The target is a glutathione peroxidase from Agaricomycetes.

Target sequence: MAAKDLVESAIQENKVTVFSKSFCPYCKAAKSLFATNFPDVKLTVYELDQRDDGGDIQSYLAEKTGQRTVPNIFINQKHIGGNDSVQALHKKGELATLVA

Starting binder: GSENVIELTPDMSPAELKKLRKLLAKSDDYREIAKDEFKKSVDELNAEDIAYAVHEVAFEKKVKGGKVPITVNGKPVEGAYFVIKKDGTVVFVR

No experiment stands behind the structures or binding outcomes here; all are predictions.

In the first trial, does H55V+F59E retain, exceed or fall short of the starting design's predicted binding? It falls far short. The binder's His55 originally rests on the target's Phe23, and its Phe59 lies against the target's Lys21, Leu48, Asp49, Gly54 and Gln58. The variant has no reliable pose. A charge beside Leu48 and Asp49 may be costly, but the substitutions cannot be judged separately.

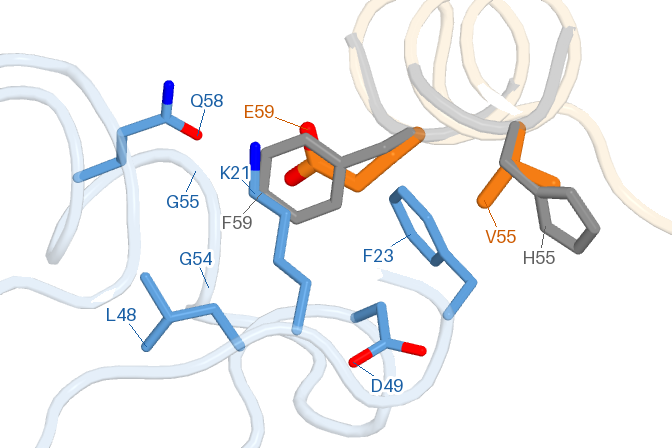
H55V+F59E overlaid on the earlier pose near the target's Lys21, Phe23 and Leu48, with old side chains gray, new ones orange and target residues blue. Only one of the repeated predictions is pictured each time, with dashes for its possible hydrogen bonds; the text follows the consensus of the predictions, so the two can differ.

Does predicted binding survive E37S intact? Yes, and it improves. In the binder's second helix, Glu37 only grazes the target's Thr69, while serine brushes both Thr69 and Tyr26. The binder's Phe38 now packs against that tyrosine, and its Glu56 against the target's Lys21, so the smaller residue may let the surfaces settle closer. E37S is carried forward.

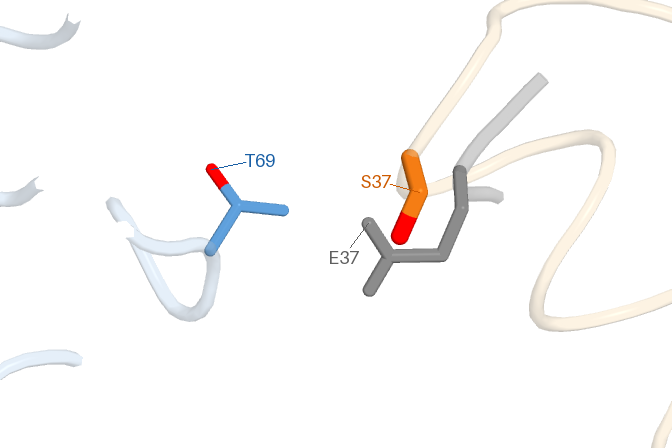
E37S beside the target's Thr69.

What does F59Y do to the modelled interaction? It loosens it greatly. The binder's Phe59, in the third helix, fits against the target's Lys21, Leu48, Asp49, Gly54 and Gly55, but tyrosine yields no dependable pose. Its added hydroxyl needs room and a hydrogen-bond partner, which this design may not offer.

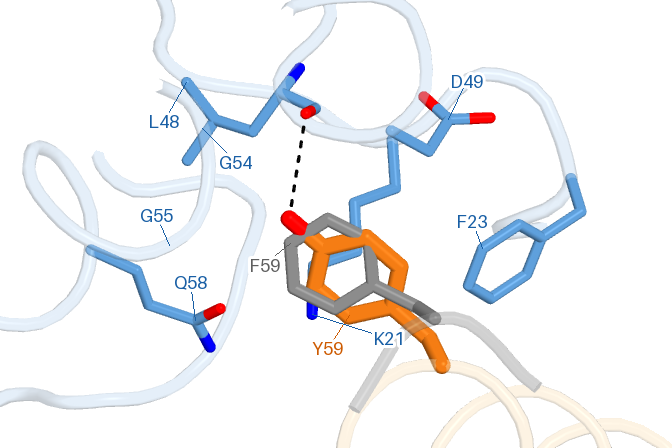
F59Y near the target's Lys21, Leu48 and Asp49.

How does E60Q compare with the best design so far? Its predicted binding falls short. The binder's Glu60 forms a hydrogen bond with the target's Gln58 and a salt bridge with Arg68. Neutral glutamine holds no steady contact, and the binder's Glu56 stops packing on the target's Lys21 and Phe23. The negative charge seems to help here.

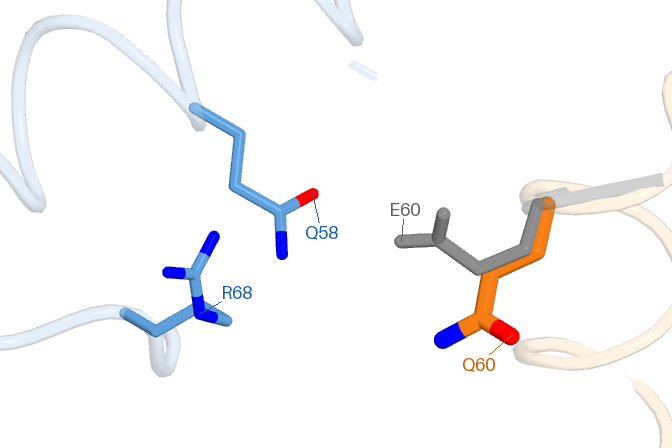
E60Q with the target's Gln58 and Arg68.

Does binding come through F59H intact? No, it is predicted to weaken sharply, and no credible pose remains. Histidine is smaller and more polar than the binder's Phe59, and may cover the patch around the target's Leu48, Gly54 and Gly55 poorly.

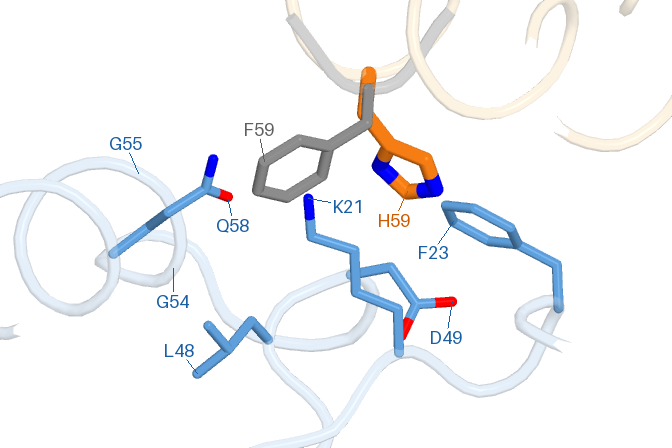
F59H overlaid on the earlier pose, near the target's Leu48, Gly54 and Gly55.

What is Y52L+H55R expected to do to the interaction? It loosens it. In the binder's third helix, Tyr52 spans the target's Phe23, Cys24 and Pro25, whereas leucine misses Cys24. Arg55 meets the target's Phe23 as histidine did, but the binder's Glu56 loses its packing on the target's Lys21. Losing the broad ring at 52 could explain this, though either substitution may be responsible.

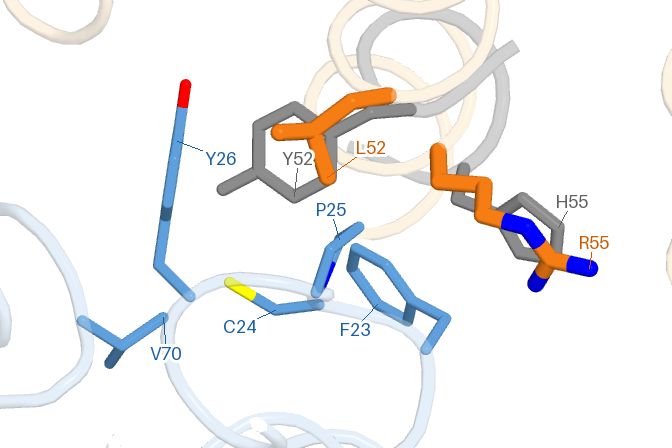
Y52L+H55R with the target's Phe23, Cys24 and Pro25.

Does Y52W+F59Q match the predicted binding of the best design so far? It falls well short, with no trustworthy pose. Tryptophan adds bulk where the binder meets the target's Phe23, Cys24 and Pro25, and glutamine removes the ring lying on Leu48. The harm could come from either.

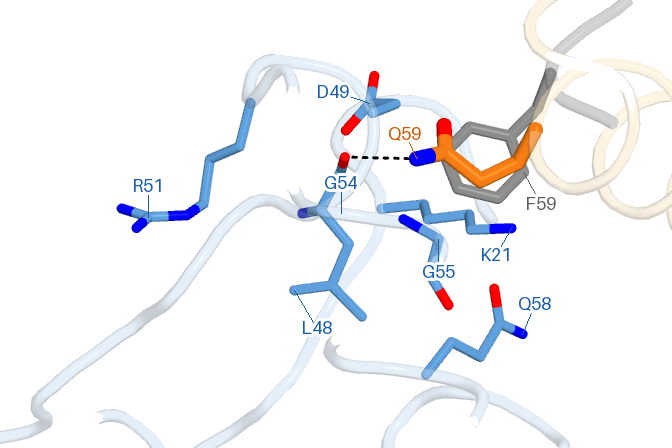
F59Q near the target's Lys21, Leu48 and Asp49.

Does modelled binding survive H55Y+E60D? Yes, and it improves. The binder's Tyr55 takes over from histidine against the target's Phe23. Asp60 stays negative but merely skims the target's Gln58, giving up the hydrogen bond and the salt bridge to Arg68. Better ring packing might compensate, but the contacts do not explain the gain. Both substitutions are carried forward.

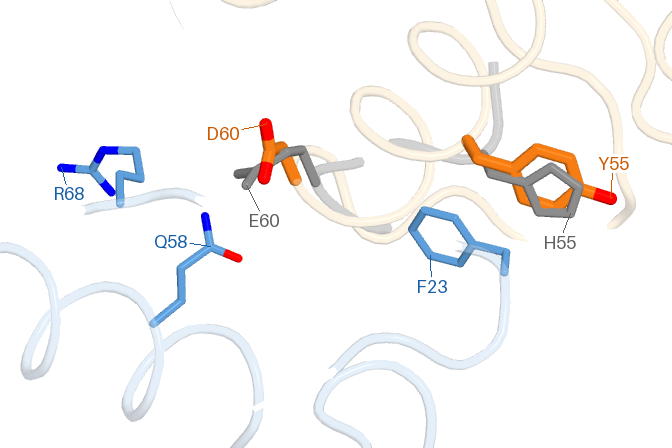
H55Y+E60D with the target's Phe23, Gln58 and Arg68.

What does Y55W do to the predicted interaction? Nothing notable; it holds. At binder position 55, tryptophan rests on the target's Phe23 just as tyrosine does, and the larger ring finds no further partner. Tyr55 stays.

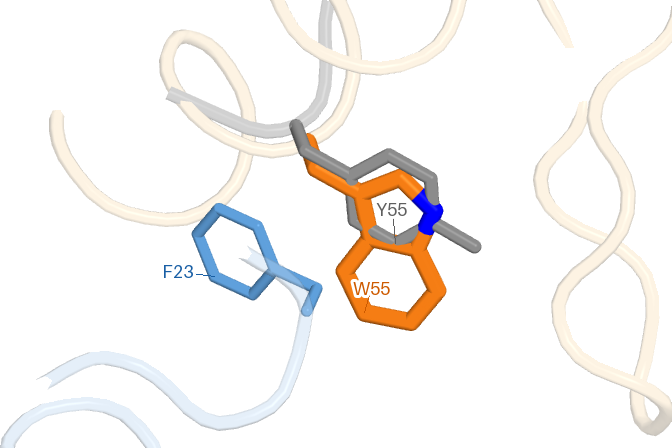
Y55W beside the target's Phe23.

Does E56Q retain, exceed or fall short of the computed binding of the best design so far? It falls far short. The binder's Glu56 packs against the target's Lys21 and Phe23 and forms a salt bridge with that lysine. Glutamine is similar in shape but uncharged, and the pose becomes uncertain, suggesting that the charge pair anchors the helix.

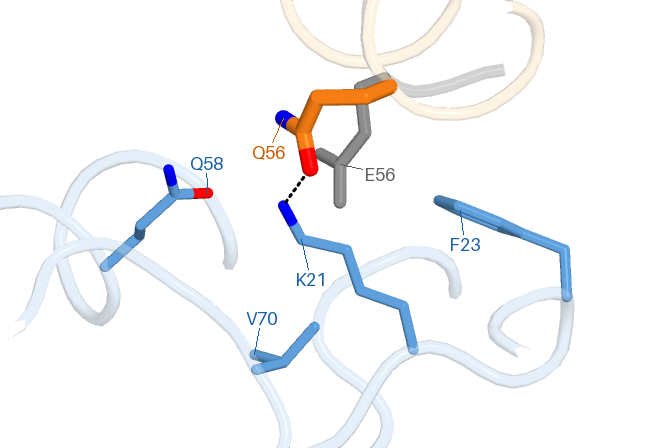
E56Q with the target's Lys21 and Phe23.

Is binding expected to survive S37T? Yes, intact. The binder's Ser37 lightly touches the target's Tyr26 and Thr69, while threonine, with its extra methyl group, packs on Tyr26 alone. The closer contact brings no clear benefit, so serine stays.

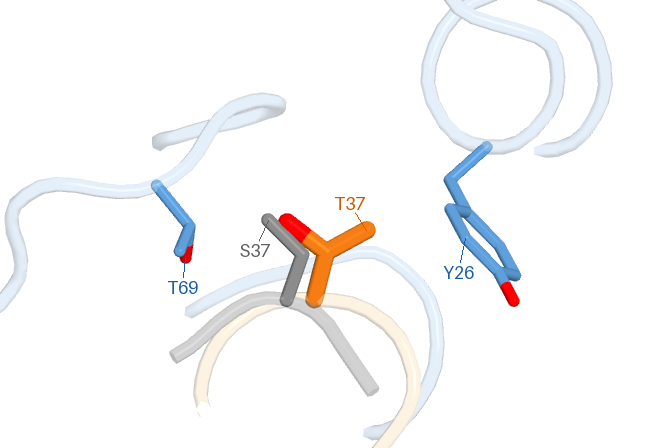
S37T with the target's Tyr26 and Thr69.

How does Y55F affect the modelled interaction? It holds about steady. Either ring at binder position 55 lies against the target's Phe23, so the hydroxyl appears dispensable. Tyr55 again stays.

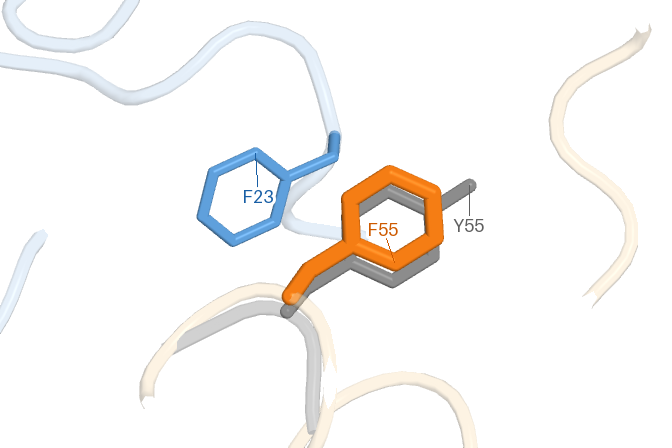
Y55F beside the target's Phe23.

Where does F38R+D60S stand against the best design so far? Its predicted binding falls far short. The binder's Arg38 still packs on the target's Tyr26, as phenylalanine did, but Ser60 loses aspartate's light touch on the target's Gln58. The binder's Glu56 also stops packing on the target's Lys21. This echoes the loss of charge in E60Q, although the new positive charge at 38 may share the blame.

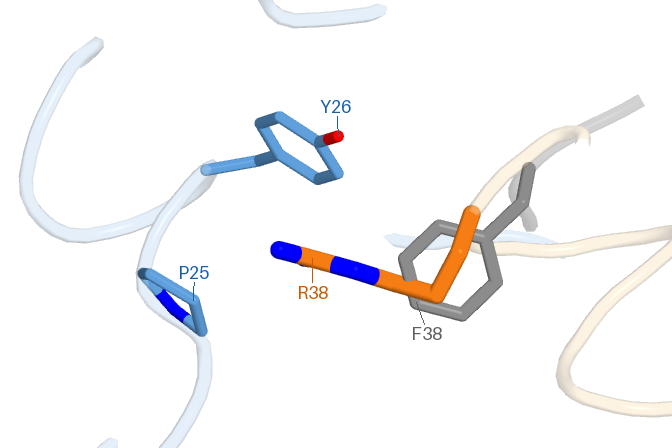
F38R with the target's Pro25 and Tyr26.

Does predicted binding survive F59Y now that the binder carries Tyr55 and Asp60? No, it weakens greatly. The binder's Phe59 here reaches the target's Phe23 as well as Lys21, Leu48, Asp49, Gly54 and Gly55. Tyrosine again gives no reliable pose, so these neighbors do not appear to accommodate it.

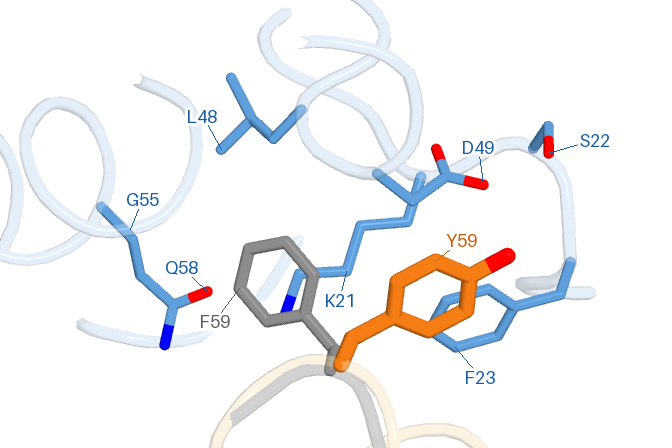
F59Y overlaid on the earlier pose, near the target's Lys21, Phe23 and Leu48.

What does F59Q alone do to the computed interaction? It loosens it severely, leaving no convincing pose. A flexible, polar amide probably cannot replace the broad face that the binder's Phe59 presents to the target's Leu48 and the nearby glycines. This substitution could by itself account for the earlier result with Y52W+F59Q.

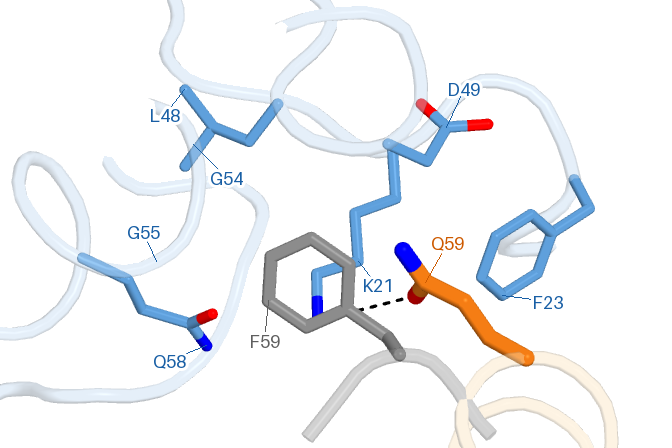
F59Q near the target's Leu48, Gly54 and Gly55.

Does F38M+Y55K+F59Y retain, exceed or fall short of the predicted binding of the best design so far? It far exceeds it. The binder's Met38 and Lys55 preserve the packing on the target's Tyr26 and Phe23, respectively. Tyr59 packs against the target's Lys21, Leu48 and Asp49, trading phenylalanine's packing on Phe23 and the glycines for hydrogen bonds to the backbone of Leu48 and Gly55. The binder's Lys39 also gains a salt bridge to the target's Asp84, and its Tyr52 reaches the target's Tyr26.

Since F59Y alone fared badly, the flexible side chains at 38 and 55 may allow a shift that satisfies the hydroxyl, but no single substitution can be credited. All three are kept.

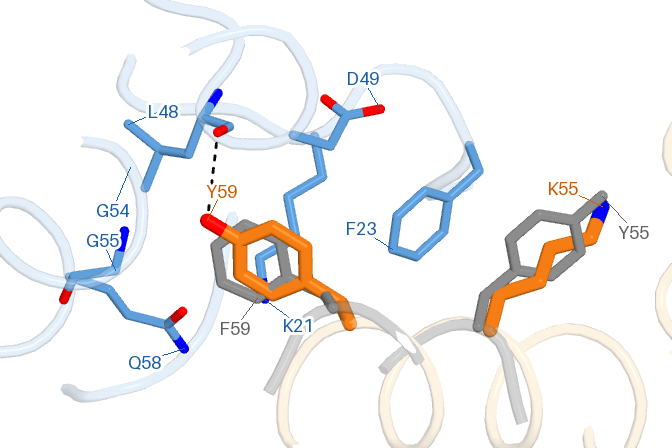
Y55K+F59Y with the target's Lys21, Phe23, Leu48 and Gly55.

This design is the best overall, with a confidently modelled interface and much better predicted binding than the start. It carries E37S+F38M+H55K+F59Y+E60D.

Final binder: GSENVIELTPDMSPAELKKLRKLLAKSDDYREIAKDSMKKSVDELNAEDIAYAVKEVAYDKKVKGGKVPITVNGKPVEGAYFVIKKDGTVVFVR

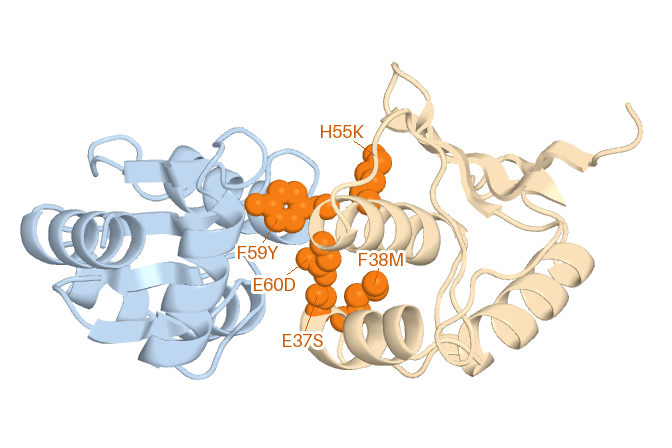
The final complex, with the target pale blue, the binder pale orange and side chains that differ from the start as orange spheres.

What does this target want from a binder? The predictions favor a six-membered aromatic ring at binder position 59, against the target's Lys21, Leu48 and Asp49. Phenylalanine suits varied surroundings, while tyrosine succeeds only alongside Met38 and Lys55. They also favor glutamate at 56 to pair with the target's Lys21, and tyrosine at 52 across the target's Phe23 through Tyr26.

Binder position 55 is more forgiving, covering the target's Phe23 with a ring or a long lysine. Near the target's Tyr26, the models prefer a small residue at binder position 37 and a hydrophobic one at 38, with Lys39 free to reach the target's Asp84. An acidic residue appears to suit binder position 60. The changes to avoid are histidine or glutamine at 59 and loss of the negative charge at 56 or 60.